# Minibinder design review: the molluscan sulfhydryl light chain

The site on the molluscan sulfhydryl light chain poses a problem of mixed chemistry. Aromatic and aliphatic side chains lie among acidic and basic ones, so a binder must cover nonpolar surface while leaving nearby charges a partner or access to water. The binder here has 94 residues and meets the target with three helices. All structures and outcomes come from a structure prediction model, and no binding was measured.

Target sequence: MSQLSEDQLAEVQETFNLFDQRGDGKIAAAQLGDVLRALGQNPTEIEVKKCGYASNPDARISFEVFIPILQTISKNRDHATFDDFVEGLKMFDKDQNGFITSAELRHILTSLGDRLSDEDVDQLFQGMEDSQGNINYEEFIKMVMNG

Starting binder: SSPFLSKKAQKVLDILADNFATPVPFLKRLKDVTDPDILDQAIFVLENYRDYYKEELEEVKAEGDPDNEDLIEVLKKLIEMHQKAIDELEKKKQ

Backbone model:
């Protein structure tokens, strides 16, 4: 499982501090892309824009908020853990019963990003769907992460 | 046991990480934070992530293609997911 190590966090803080000209623990929003690139990230212009600072380049970004932005931008699966994936899907579980419908999970997987085909999803769902058309998302994530 | 990753399993993890785990770092890193300035900054970013999906939703709806009904539902869930995280951080300001 992955998480940001103390050594990695210290390196991030050190780099962030180089851009903190005021010494107040913050950077200007206009510097966001530069700090990310100094940390070895290659964010697209769209990814930086999604944070919303294009209309307010003078906004101050604290280190505490920069870290989750960095984690979001990294797109590296090593930063996400089992619990992170579960928490993401849990927001779709309105009844808080541990299940998501197979139709809903299929929509997610076939509609976003480097999407899967319906055939791919059929293969992934083998043995995962109950008689009611529901999938235990913790078990699904375990299967996907562990095989 | 060693991790198992196939091409399909990797795509699942990428999709989930890129779209549905996005609010999680904010909630985890800020769980003990009560400073309203920091919380307002996080809320602002999450609002902009949510609004990105709202704009996409409106574009997809304007196309009027019945084959996009599945995508519309996914976008609505993404909006709702970010809104729940925003609401959670707003509660912490009280």
């Amino acid at each position: 499982m992955s998480q940001l190590s103390e050594d990695q966090l210290a390196e991030v803080q050190e780099t962030f501090n180089l851009f903190d000209q005021r010494g107040d623990g913050k950077i200007a929003a206009a510097q966001l892309g530069d700090v990310l690139r100094a940390l070895g990230q290659n964010p697209t212009e769209i990814e930086v824009k999604k944070c919303g600072y294009a209309s307010n380049p003078d906004a101050r970004i604290s280190f505490e908020v920069f870290i989750p932005i960095l984690q979001t931008i990294s797109k590296n699966r090593d930063h996400a853990t089992f619990d992170d994936f579960v928490e993401g899907l849990k927001m779709f579980d309105k009844d808080q019963n541990g299940f998501i419908t197979s139709a809903e999970l299929r929509h997610i997987l076939t509609s976003l990003g480097d999407r899967l085909s319906d055939e791919d999803v059929d293969q992934l769902f083998q043995g995962m769907e109950d008689s009611q058309g529901n999938i235990n998302y913790e078990e699904f994530i375990k299967m996907v992460m562990n095989g | 046991s060693s991790p198992f990753l196939s091409k399909k399993a990797q795509k699942v993890l990428d999709i989930l990480a890129d779209n549905f785990a996005t609010p999680v770092p904010f909630l985890k890193r800020l769980k003990d934070v009560t400073d309203p300035d920091i919380l307002d900054q996080a809320i602002f970013v999450l609002e902009n992530y949510r609004d990105y999906y709202k704009e996409e939703l409106e574009e997809v709806k304007a196309e009027g293609d019945p084959d996009n009904e599945d995508l519309i539902e996914v976008l609505k869930k993404l909006i709702e997911m970010h809104q729940k995280a925003i609401d959670e951080l707003e509660k912490k300001k009280q």

Each candidate makes its substitutions in the running best, initially the starting binder.

## 1. Asp18Asn

Asp18Asn leaves predicted binding essentially unchanged. On helix 1, the aspartate only grazes target Lys75, and the neutral amide lies just as loosely near target Thr72, Ile73 and Lys75. The starting binder stays.

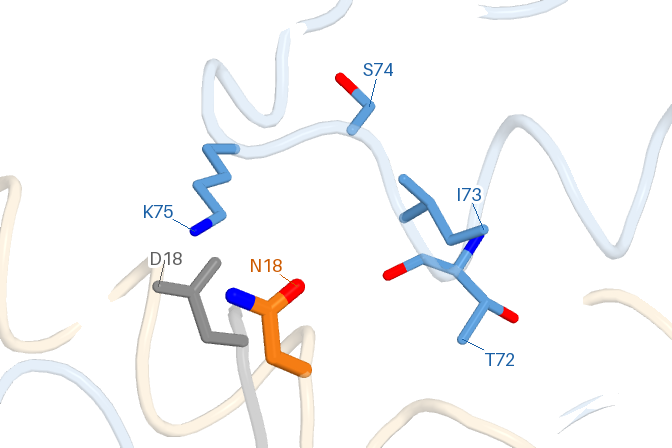
Asp18Asn, with the old side chain in gray, the new one in orange, and target Thr72, Ile73, Ser74 and Lys75 in blue. Each close-up shows one of several predicted models, with close polar atoms joined by dashes; only those that persist from model to model count as bonds in the text.

## 2. Pro25Phe

Pro25Phe far outperforms the starting binder in silico and becomes the running best. Proline on helix 1 contacts target Pro68 and Gln71; phenylalanine keeps both and reaches target Thr72, Ala80 and Asp84. The ring probably fills space that proline leaves empty. Binder Thr22 also gains a hydrogen bond to target Thr72.

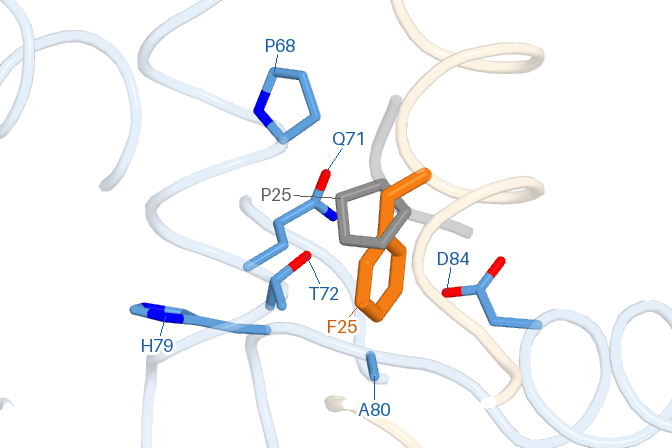
Pro25Phe among target Pro68, Gln71, Thr72, Ala80 and Asp84.

## 3. Pro23Leu

With Pro23Leu, predicted binding is sharply reduced. Both residues rest against target Met91, so that contact does not explain the drop. Binder Phe25 loses target Asp84, hinting that this proline helps position its stretch of helix 1.

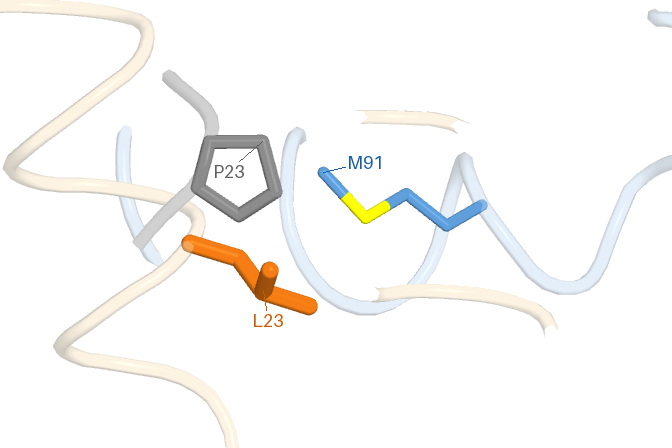
Pro23Leu beside target Met91.

## 4. Ala21Lys/Val24Asn

Ala21Lys/Val24Asn underperforms in silico by a wide margin. On helix 1, lysine meets target Asp84, which alanine only skims, while asparagine gives up valine's packing against target Asp84 and Glu87. Either the added bulk or the lost nonpolar contact could be responsible.

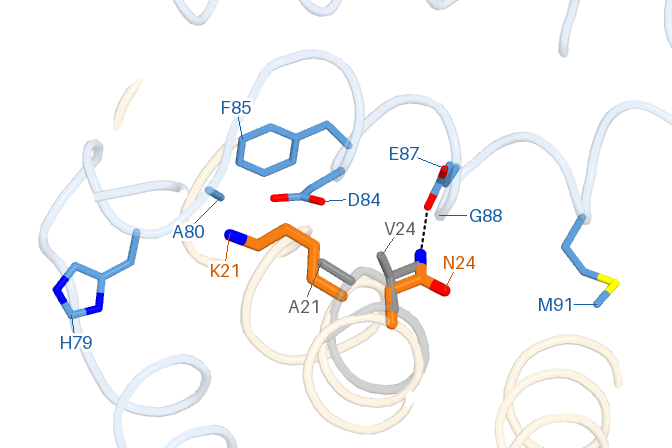
Ala21Lys/Val24Asn near target Asp84, Phe85, Glu87 and Gly88.

## 5. Lys8Tyr

Predicted binding is about the same with Lys8Tyr, which is not kept. Lysine, early in helix 1, forms a salt bridge with target Asp120 and lies along target Leu116 and Leu124. Tyrosine retains only packing against that aspartate, so the salt bridge appears dispensable.

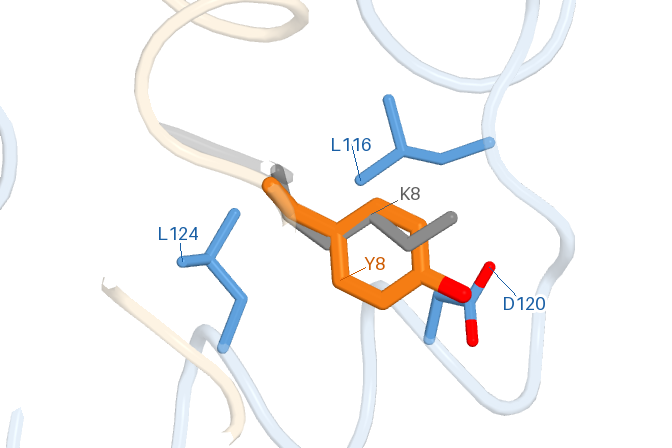
Lys8Tyr with target Leu116, Asp120 and Leu124.

## 6. Val74Ala

Val74Ala greatly reduces predicted binding. Valine on helix 3 sits against target Phe92, Glu104 and Ile108, whereas alanine touches target Leu112 instead. Removing two methyl groups probably leaves this largely hydrophobic patch underfilled and lets the helix shift.

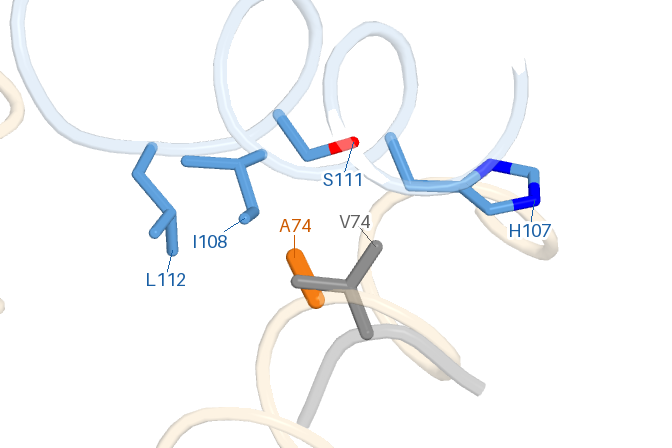
Val74Ala near target His107, Ile108, Ser111 and Leu112, with the old binder overlaid on the new pose.

## 7. Asp18Asn/Tyr52Trp

Asp18Asn/Tyr52Trp improves predicted binding, and both substitutions carry forward. Binder position 18 trades a salt bridge with target Lys75 for a hydrogen bond to the backbone of target Thr72, and sheds a like charge near target Glu47. On helix 2, tyrosine contacts only target Lys50, while the broader tryptophan adds target Ile46 and Lys49. The neutral result of candidate 1 points toward tryptophan as the cause, but that comparison predates Pro25Phe, so the credit remains uncertain.

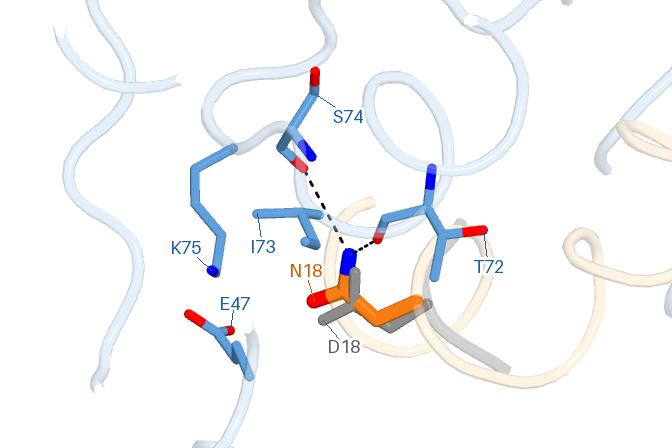
Asp18Asn with target Glu47, Thr72 and Lys75.

## 8. Gln41Arg

Gln41Arg heavily underperforms the running best in silico. Glutamine on helix 2 hydrogen-bonds to both backbone and side chain of target Ser62 and touches target Val65. Arginine finds no stable contact, probably because it is longer and its side chain cannot accept a hydrogen bond.

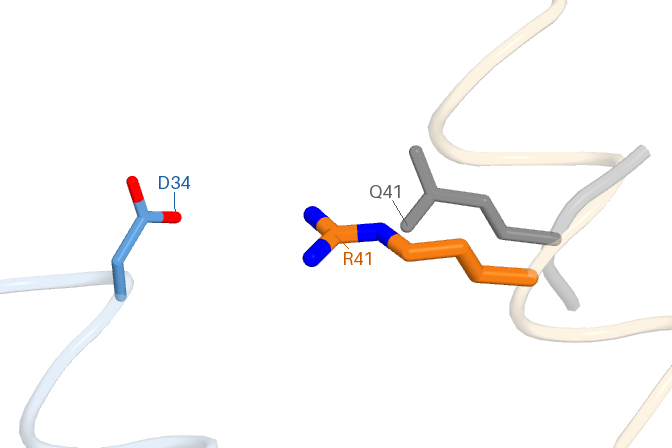
Gln41Arg and target Asp34, with the old binder overlaid on the new pose.

## 9. Thr22Phe

Thr22Phe brings a large reduction in predicted binding. Both side chains reach target Thr72 from helix 1, but only threonine hydrogen-bonds to it. A small hydroxyl-bearing residue seems to suit this spot better than a bulky ring.

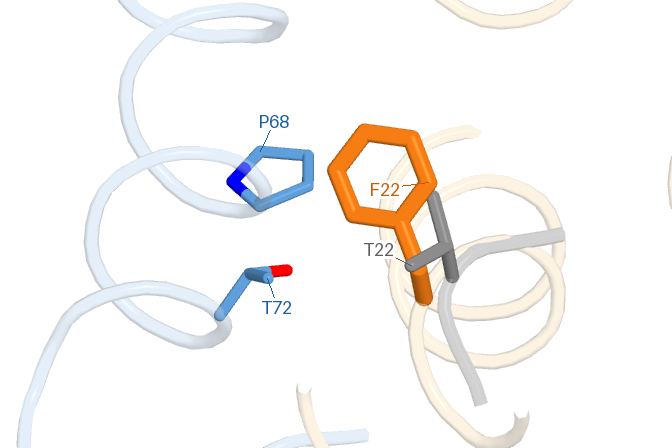
Thr22Phe beside target Pro68 and Thr72.

## 10. Phe25Ile

Predicted binding falls steeply with Phe25Ile. Isoleucine holds target Pro68, Gln71 and Asp84 but loses target Thr72 and Ala80. Proline also misses those two, suggesting that the ring's reach matters beyond hydrophobicity alone.

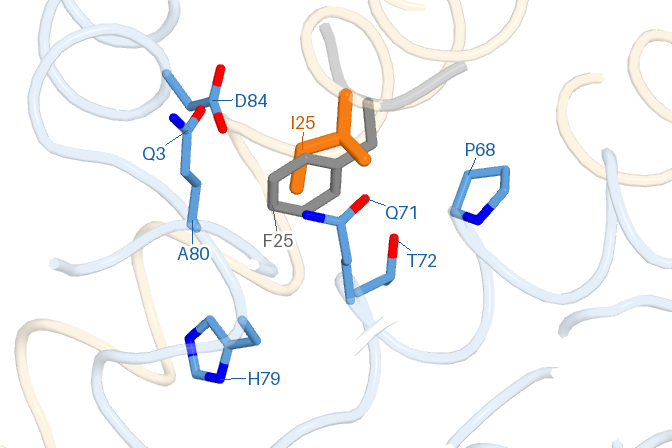
Phe25Ile among target Pro68, Gln71, Thr72, Ala80 and Asp84.

## 11. Asp70Val

Asp70Val outperforms the running best in silico and is carried forward. Aspartate on helix 3 contacts only target His107; valine adds target Ala103 and Glu104. The gain plausibly reflects extra nonpolar packing and the removal of a negative charge near that glutamate.

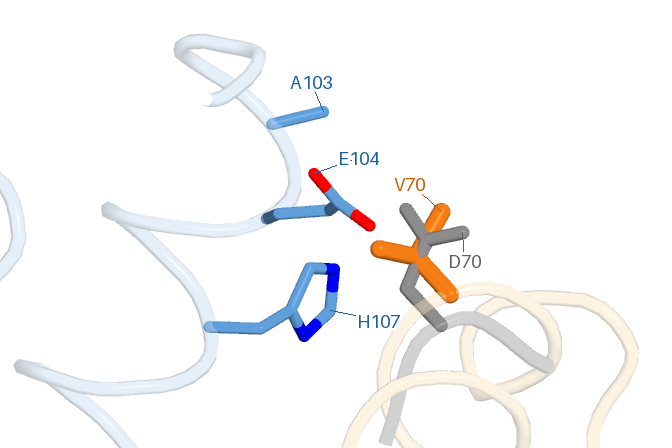
Asp70Val with target Ala103, Glu104 and His107.

## 12. Glu56His

Glu56His reduces predicted binding. Glutamate lies at the fringe of the interface, brushing target Ser111 and Leu112, and histidine brushes only the leucine. These faint contacts do not explain the result.

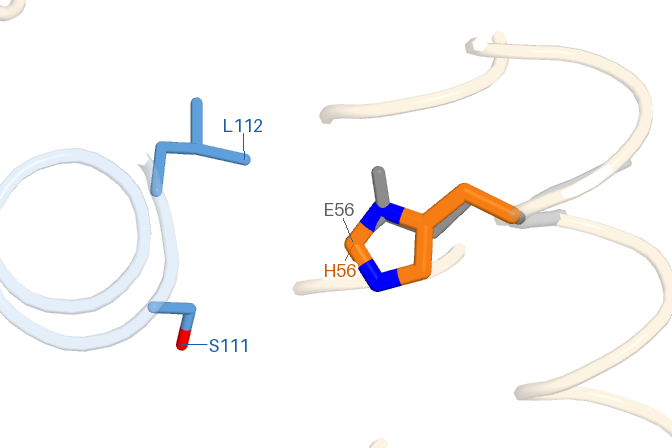
Glu56His near target Ser111 and Leu112.

## 13. Ala21Asn

In silico, Ala21Asn underperforms the running best. Both helix 1 residues contact target Phe85, but a polar amide may be costly to bury against that ring. This fits candidate 4, although the lysine there is not tested alone.

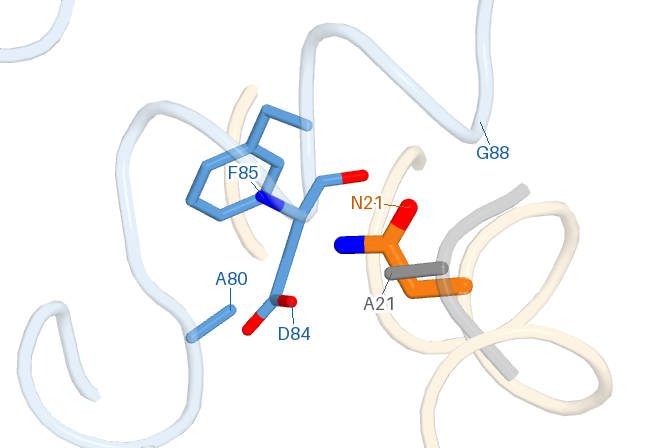
Ala21Asn among target Ala80, Asp84, Phe85 and Gly88.

## 14. Ala9Phe/Ile38Arg

With Ala9Phe/Ile38Arg, predicted binding is reduced. Phenylalanine on helix 1 keeps alanine's contact with target Val144 and adds target Leu124 and Gly147. Arginine on helix 2 reaches target Ser62 and forms a salt bridge with target Glu64, where isoleucine only packs, while binder Leu30 loses that glutamate. The mostly added contacts do not explain the decline, and neither substitution can be singled out.

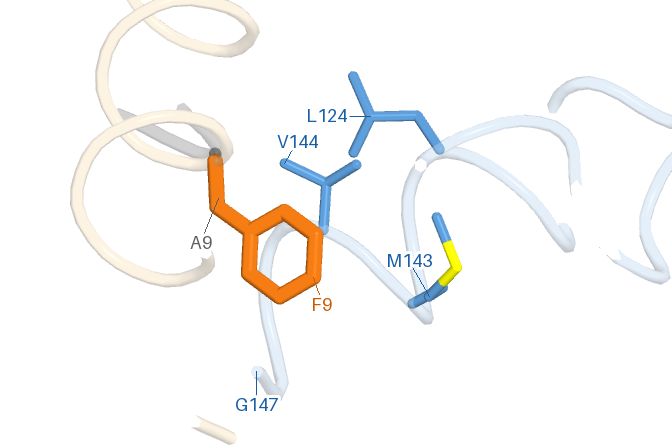
Ala9Phe with target Leu124, Met143, Val144 and Gly147.

## 15. Leu13Tyr/Phe44Val

Leu13Tyr/Phe44Val leaves predicted binding roughly unchanged and is not kept. Tyrosine on helix 1 retains target Arg77, Phe85 and Met145, exchanges target Val144 for Ala80, and hydrogen-bonds to the backbone of target Asn76. Valine on helix 2 loses phenylalanine's contacts with target Gly52 and Tyr53. A gain may offset a loss, or both may matter little.

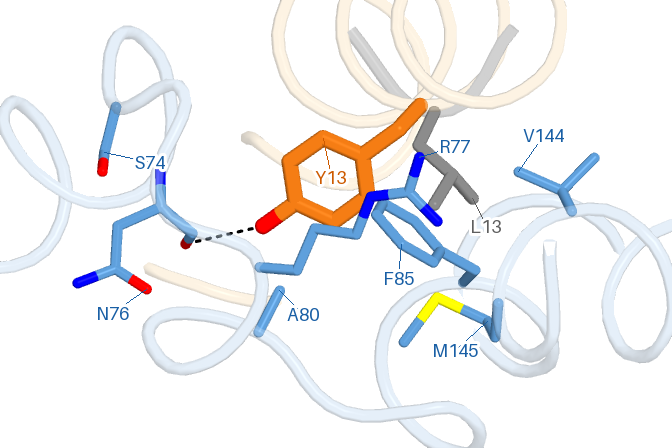
Leu13Tyr among target Asn76, Arg77, Ala80, Phe85, Val144 and Met145.

## 16. Asn19Arg

Asn19Arg underperforms in silico. Asparagine on helix 1 rests against target Leu112, whereas arginine gives up that contact and brings its positive charge near target Lys50. Repulsion is a likely contributor.

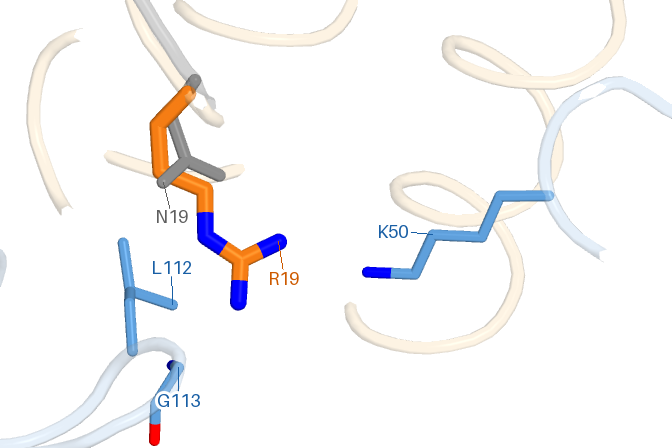
Asn19Arg with target Lys50, Leu112 and Gly113.

## 17. Asn48Tyr

Predicted binding is much reduced by Asn48Tyr. On helix 2, tyrosine keeps asparagine's contacts with target Cys51 and Gly52 and adds target Lys50. The contacts offer no clear cause, though the ring may be too bulky here.

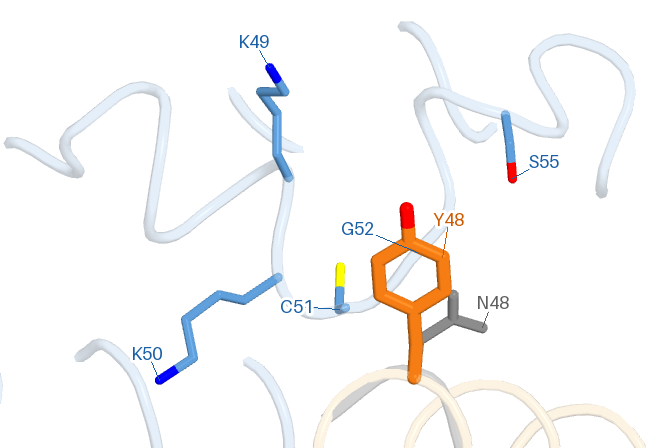
Asn48Tyr beside target Lys50, Cys51 and Gly52.

## 18. Tyr49Glu

Tyr49Glu strongly underperforms in silico. Both helix 2 residues contact target Lys50, but glutamate forms no salt bridge despite its complementary charge. The ring may cover the lysine's aliphatic stem better. Binder Asn18 also loses its hydrogen bond to target Thr72.

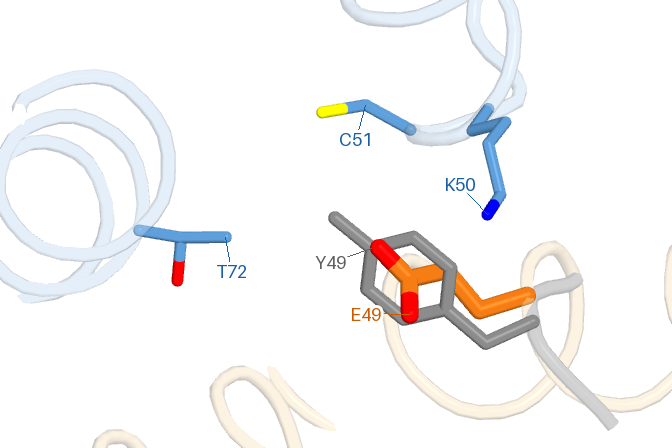
Tyr49Glu with target Lys50, Cys51 and Thr72.

## The overall best and what the target wants

Candidate 11 is the overall best. It carries Asp18Asn/Pro25Phe/Tyr52Trp/Asp70Val and far outperforms the starting binder in silico, with a confidently predicted interface.

Final binder: SSPFLSKKAQKVLDILANNFATPVFFLKRLKDVTDPDILDQAIFVLENYRDWYKEELEEVKAEGDPDNEVLIEVLKKLIEMHQKAIDELEKKKQ

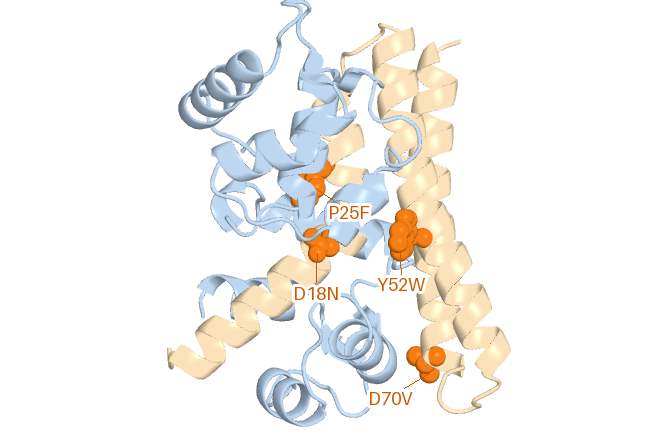
The final complex, with the target in pale blue, the binder in pale orange and the side chains that differ from the start as orange spheres.

On binder helix 1, the predictions favor phenylalanine at position 25, spanning target Pro68, Thr72 and Ala80. Around it they favor compact residues: binder Ala21 against target Phe85, binder Thr22 bonded to target Thr72, and binder Pro23 beside target Met91. Binder Val12, Leu16 and Phe20 cover further hydrophobic surface but are untested.

On helix 2, they favor glutamine at position 41 for target Ser62, asparagine at 48, and tyrosine at 49 beside target Lys50. Tryptophan at 52 is favored in combination with binder Asn18. On helix 3, they favor valines at 70 and 74, which between them cover target Phe92, Ala103, Glu104, His107 and Ile108.

The predictions argue against shrinking binder positions 25 or 74, placing large rings at 22 or 48, and introducing arginine at 19 or 41 or glutamate at 49. Added contacts alone are a poor guide: the favored designs extend nonpolar packing while keeping the hydrogen bonds to target Ser62 and Thr72.